Substitutions in a minibinder against a bacterial thioredoxin family protein

Our starting design is a helical minibinder of 93 residues that sits with its first, third and fourth helices against a bacterial thioredoxin family protein.

Target sequence: MEIKILGGGCSKCERLERLAREAASEVGAEAMFTKVKEMSEIMAYDIASTPALVINEEVKSSGRLPRKEEIAEWIRAARGAATQGL

Starting design: QGLEKDYKSPAAIRRFIRAVKRMARRFRRIAARLDAGDDEELPEDPELPEQQREFLRDLRAHYKKLSKRERRRFKRQIMRVFRRALRRFERLQ

Co-folded model of the target and the binder:
């Protein structure tokens, strides 16, 4: 699965990335992490606030830091959807 | 979707819609001042949540670096983003 962190590189963007990497590790999920910092690319996701978390091109949060447990739930759901889509 | 769960009441949805409309008006003022060569920052809007104020600061910093042609394109892009955000949540009313 692909996990994207949208934001211009603020401290909250770095915290979000750390939380997401920890959540993926705790779930045991294989994920590719991409940081999207260019404003023009960020705007392609139609968000009005950063930082934002995107999993498999779906915006999961914007304008707040989700809890690690929320991110883990989203990662499990994305992994489960991929398995059932075989 | 995860965003729906952040807005559990009609009042929360209305506050979000007002914040996005306020951001759009603030950005238009910021852009107009920069286009006129006025580099002075407007006072921050205390009615906006902190994350939206930070987003406006990032938009200003990006816009300030753009050429005149790029600024015109960027204004169209960001206003489209704000309109799409508003339409998504106005249906929930």

Every structure and binding outcome here is computed rather than measured.

From binder helix 3, Phe55, Leu59 and His62 gather around target Met39, with Phe55 also covering the target loop from Ala48 to Thr50, while binder Glu50 and Gln51 reach target Lys12. From helix 4, Phe74, Gln77, Ile78 and Val81 surround target Met43, Phe82 meets target Ala48, and Arg84 forms a salt bridge with target Asp46. From helix 1, Leu3 lies against a target strand at Val59 and Ser61, and Asp6 pairs with target Arg64. Each candidate makes substitutions in the best binder so far, which we call the parent sequence.

1. Is binding to the target preserved, improved, or reduced following Q52D? Prediction: Reduced. Gln52, in binder helix 3, only grazes target Ala48 and Ser49. With aspartate there, the binder cannot be placed reliably, so we have no new contacts to read. A negative charge may be costly beside a stretch of loop that offers no positive partner. The starting design remains the parent sequence.

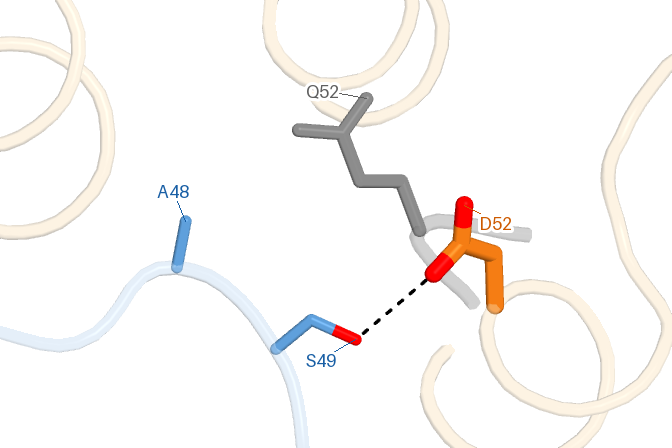
Q52D beside target Ala48 and Ser49, with the old side chain in gray, the new one in orange and target residues in blue. Dashes in these pictures mark polar contacts in a single prediction; a bond that most other predictions lack is treated as absent in the text.

2. How would you characterise the binding outcome of Q77F/R84I? Prediction: Impaired binding. In binder helix 4, Gln77 rests against target Met43 and Arg84 pairs with target Asp46. Making both hydrophobic removes their side-chain hydrogen bonding groups and the charge for that salt bridge, and the modelled complex becomes uncertain. We cannot say which substitution is responsible, and neither is kept.

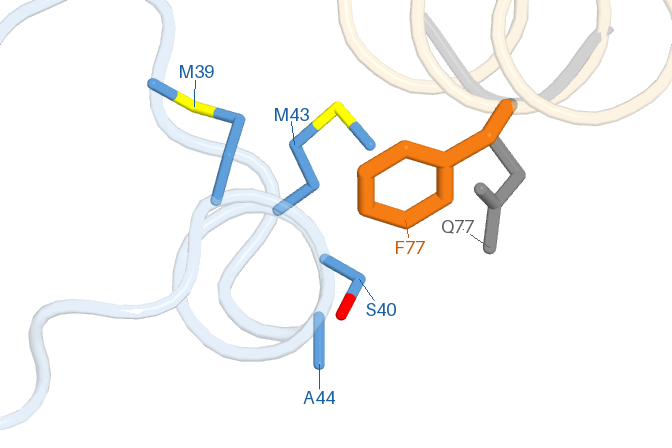
Q77F, with the candidate laid onto the earlier design's pose, near target Met39, Ser40, Met43 and Ala44.

3. What is the net effect on binding when the parent sequence takes D58Q/V81F? Prediction: A net loss. Binder Asp58, in helix 3, lightly brushes target Met39 and Thr50, while Val81, in helix 4, sits against target Met43 and Asp46. No dependable arrangement emerges for the candidate. A phenyl ring might crowd the space valine occupies, but the paired change leaves the cause open. Both are dropped.

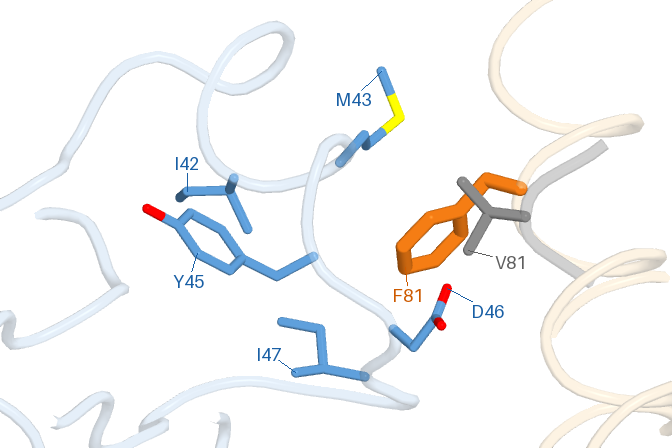
V81F among target Ile42, Met43, Tyr45, Asp46 and Ile47.

4. Is there any binding benefit from D6Q? Prediction: Yes, a large one. Binder Asp6, in helix 1, has a salt bridge to target Arg64. Glutamine gives up the charge but still lies against that arginine, hydrogen bonds to it, and also bonds to the backbone of target Ser62. Its longer reach and an amide that both donates and accepts probably suit this strand end. Elsewhere, binder Met23 now meets target Ala48. D6Q enters the parent sequence.

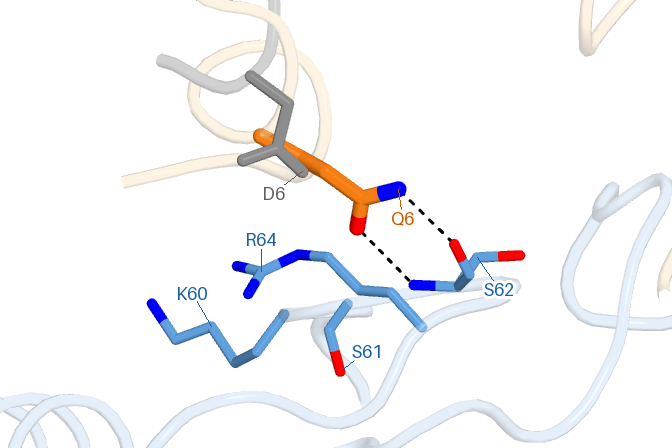
D6Q beside target Lys60, Ser61, Ser62 and Arg64.

5. Suppose we swap in Q52H/I78V: would that be an upgrade for binding? Prediction: Yes, an upgrade. Where binder Gln52 only skims the loop, His52 rests on target Ala48 and hydrogen bonds to its backbone. In helix 4, the smaller Val78 keeps isoleucine's contact with target Met43. Binder Phe16, Gln51 and Phe55 gain contacts with target Ala48, Ser49 and Met43 respectively, while binder Glu54 leaves target Cys10. The backbone bond is a plausible contributor, though neither substitution is tested alone. Both are carried forward.

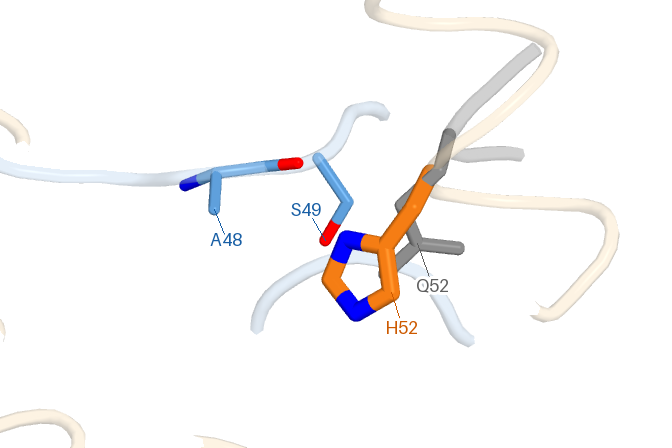
Q52H next to target Ala48 and Ser49.

6. Does A85L preserve, improve, or reduce binding? Prediction: Greatly improved. Ala85, in binder helix 4, makes no consistent contact with the target, whereas leucine reaches target Asp46, Ile47 and Ala48. We can infer that a branched aliphatic side chain of this size fills a gap against the loop and shields nonpolar surface from water. A85L joins the parent sequence.

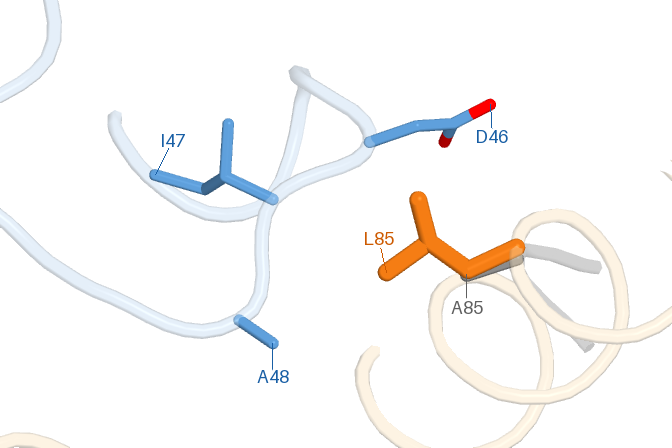
A85L beside target Asp46, Ile47 and Ala48.

7. How should we describe binding after Q77W? Prediction: Essentially unchanged. In the current parent sequence, Gln77 of helix 4 touches target Met43 and hydrogen bonds to the backbone at target Ser40 and Met43. Tryptophan keeps the Met43 interactions but loses the Ser40 bond, and a salt bridge from binder Arg88 to target Asp46 also goes. The broad ring may make up for those losses. Gln77 stays.

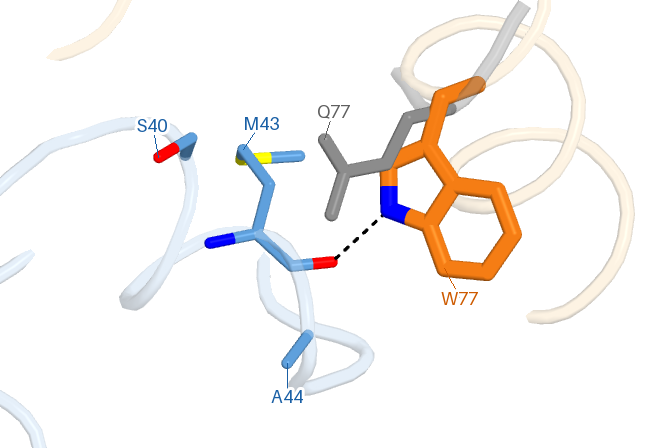
Q77W near target Ser40, Met43 and Ala44.

8. What net effect does H52N have on binding? Prediction: No appreciable effect. Asparagine keeps the hydrogen bond that binder His52 makes to the backbone of target Ala48, but lacks the ring's snug contact with that residue. This suggests that a neutral group able to make the bond matters more than the ring does. The parent sequence keeps His52.

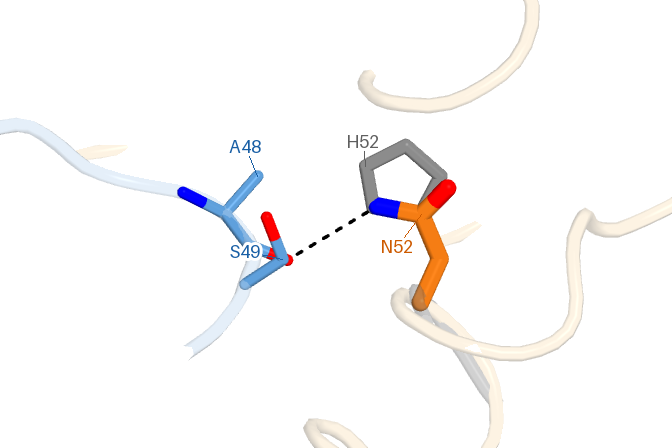
H52N next to target Ala48 and Ser49.

9. Does V81Y bring any binding benefit? Prediction: None; it is a serious liability. Binder Val81 fits against target Met43 and Asp46. Tyrosine keeps the Met43 contact and trades the Asp46 contact for hydrogen bonds to the target backbone at Tyr45 and Ile47. Further away, binder Gly2 loses its backbone hydrogen bond to target Glu58, Leu3 leaves target Ser61, and Phe55 leaves target Met43. The bulky ring probably shifts the whole binder, costing more than the new bonds repay. Val81 stays.

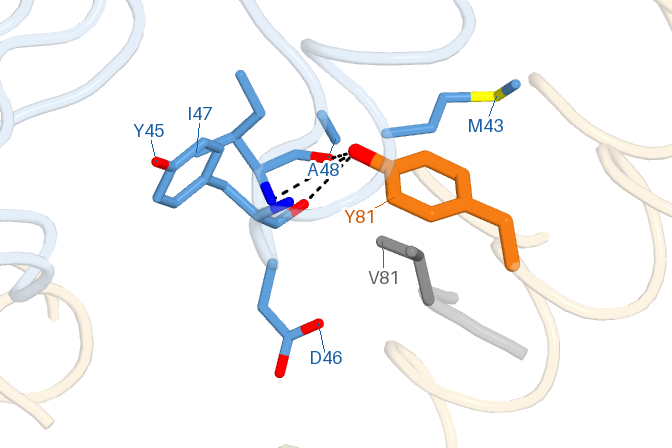
V81Y among target Met43, Tyr45, Asp46, Ile47 and Ala48.

10. Suppose R84N goes in: is that an upgrade for binding? Prediction: No, more of a wash. In binder helix 4, asparagine stays against target Asp46 and replaces arginine's salt bridge with a hydrogen bond. Binder Arg88 also loses its bridge to that aspartate. A neutral polar partner apparently serves about as well as a charged one here. We keep Arg84.

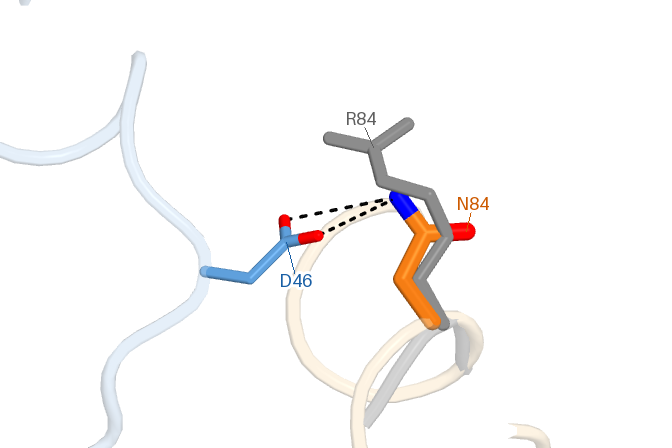
R84N beside target Asp46.

11. Is binding preserved, improved, or reduced following L85Y? Prediction: Sharply reduced. Tyrosine touches target Asp46, Ile47 and Ala48, just as binder Leu85 does. Elsewhere, however, binder Leu3 loses its backbone hydrogen bond with target Val59, Phe16 parts from target Ala48, and Arg88 no longer pairs with target Asp46. The larger, rigid ring may fit only by disturbing how the binder sits. Leu85 stays.

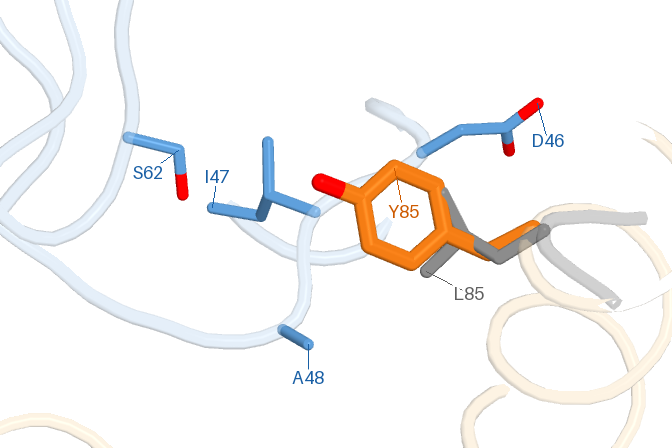
L85Y near target Asp46, Ile47, Ala48 and Ser62.

12. How would you characterise binding with Q51N? Prediction: About the same. Gln51, in binder helix 3, lies against target Ser49 and Gly63. The shorter asparagine no longer reaches Gly63, but stays with Ser49 and adds a hydrogen bond to it. The exchange seems to be an even one, and the parent sequence keeps Gln51.

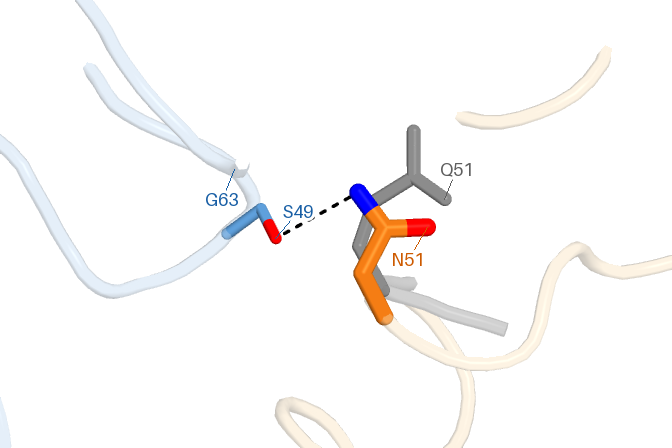
Q51N with target Ser49 and Gly63.

13. What is the net effect on binding of the L3M candidate? Prediction: No real gain or loss. In binder helix 1, methionine covers target Val59 and Ser61 as leucine does, and the hydrogen bond to Val59 persists. That bond joins the two backbones, so either hydrophobic side chain can presumably support it. Leu3 is retained.

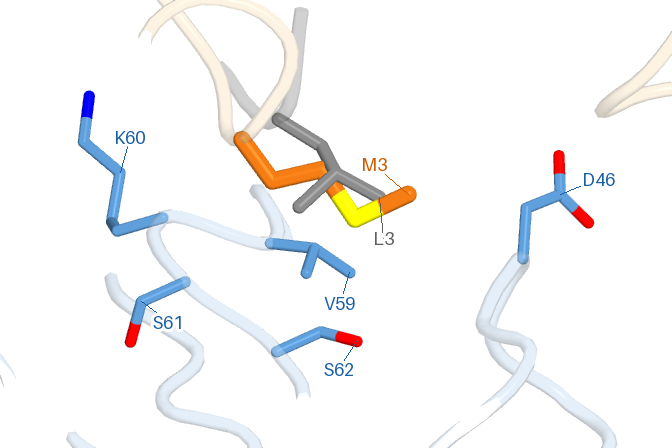
L3M near target Asp46, Val59, Lys60, Ser61 and Ser62.

14. Is there any binding benefit from L85F? Prediction: None; it carries a heavy cost. Phenylalanine meets target Asp46, Ile47 and Ala48, as binder Leu85 does, so the contacts alone do not explain the result. Since tyrosine fares similarly, the ring's size or shape is a likelier problem than tyrosine's hydroxyl. The parent sequence keeps leucine.

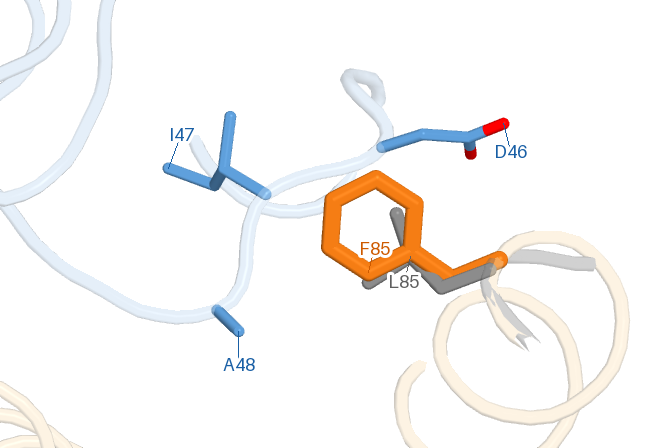
L85F beside target Asp46, Ile47 and Ala48.

15. If we swap in D58T, do we get an upgrade in binding? Prediction: No, roughly a draw. Asp58, in binder helix 3, now rests against target Met39, and threonine does the same. Methionine offers no charge to pair with, which may be why removing the carboxylate matters so little. Asp58 stays.

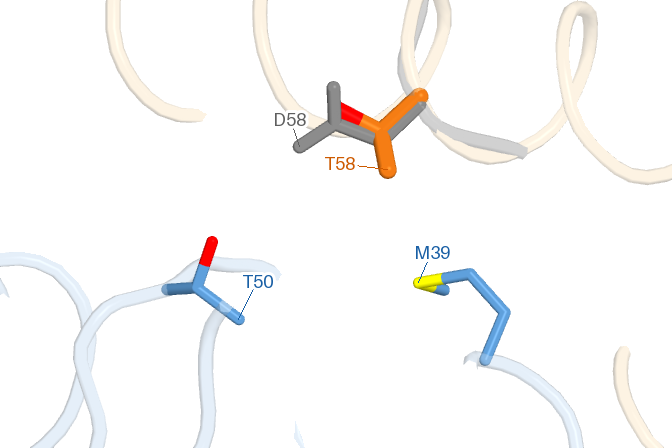
D58T near target Met39 and Thr50.

16. Does H62M leave binding preserved, improved, or reduced? Prediction: Preserved. His62, in binder helix 3, hydrogen bonds to target Glu38 and leans on target Met39. Methionine keeps only the Met39 contact. Either the hydrogen bond contributes little or the more hydrophobic side chain compensates for it. His62 is retained.

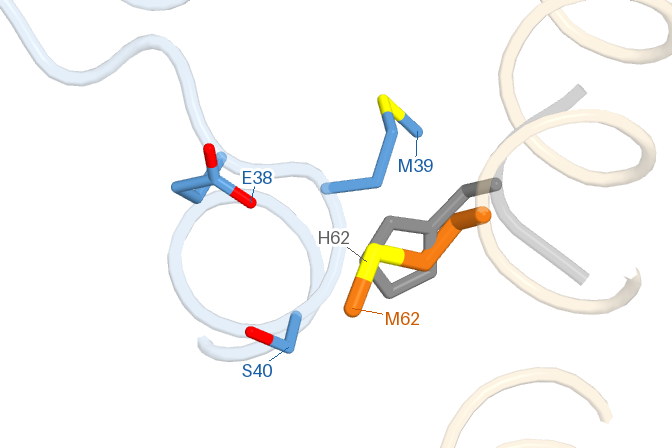
H62M beside target Glu38, Met39 and Ser40.

17. How should we describe the binding outcome of R88Q? Prediction: Much the same binding. Arg88, in binder helix 4, forms a salt bridge with target Asp46, while glutamine has no lasting contact with the target. Elsewhere, binder His62 gains a hydrogen bond to target Ser40. The bridge looks dispensable, perhaps because binder Arg84 already engages the same aspartate. The substitution is not carried forward.

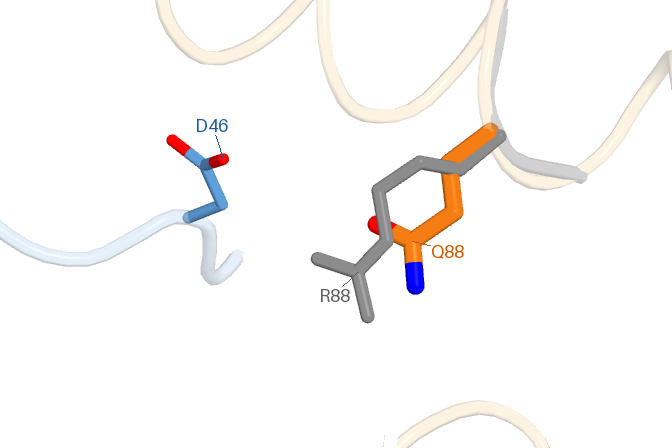
R88Q with target Asp46.

The best design overall is candidate 6, which carries D6Q/Q52H/I78V/A85L. It is predicted to bind far better than the starting design, and its interface is modelled with confidence.

Final design: QGLEKQYKSPAAIRRFIRAVKRMARRFRRIAARLDAGDDEELPEDPELPEQHREFLRDLRAHYKKLSKRERRRFKRQVMRVFRRLLRRFERLQ

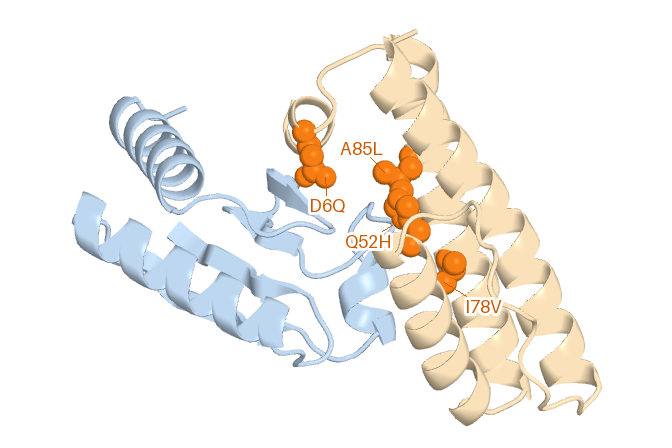
The whole final complex, with the target in pale blue, the binder in pale orange and the side chains that differ from the start as orange spheres.

So what does this target want from a binder? The predictions favor hydrophobic cover over target Met39, Met43 and the loop around Ala48, supplied mainly by binder Phe55, Leu59, Phe74, Val78, Val81, Phe82 and Leu85. Size matters within that patch, where compact valine is preferred at binder position 81 and leucine at 85. They also favor neutral polar side chains that reach the target backbone: glutamine at binder position 6 for target Ser62, and histidine or asparagine at 52 for target Ala48.

There is more latitude elsewhere on the binder, at least one substitution at a time. Position 3 takes leucine or methionine, position 84 takes arginine or asparagine opposite target Asp46, and the single substitutions at 51, 58, 62, 77 and 88 leave predicted binding about level. The predictions argue against aspartate at binder positions 6 and 52, a side chain too short to reach the loop at 85, and aromatic rings at 81 or 85, even when a ring keeps the local contacts or adds hydrogen bonds.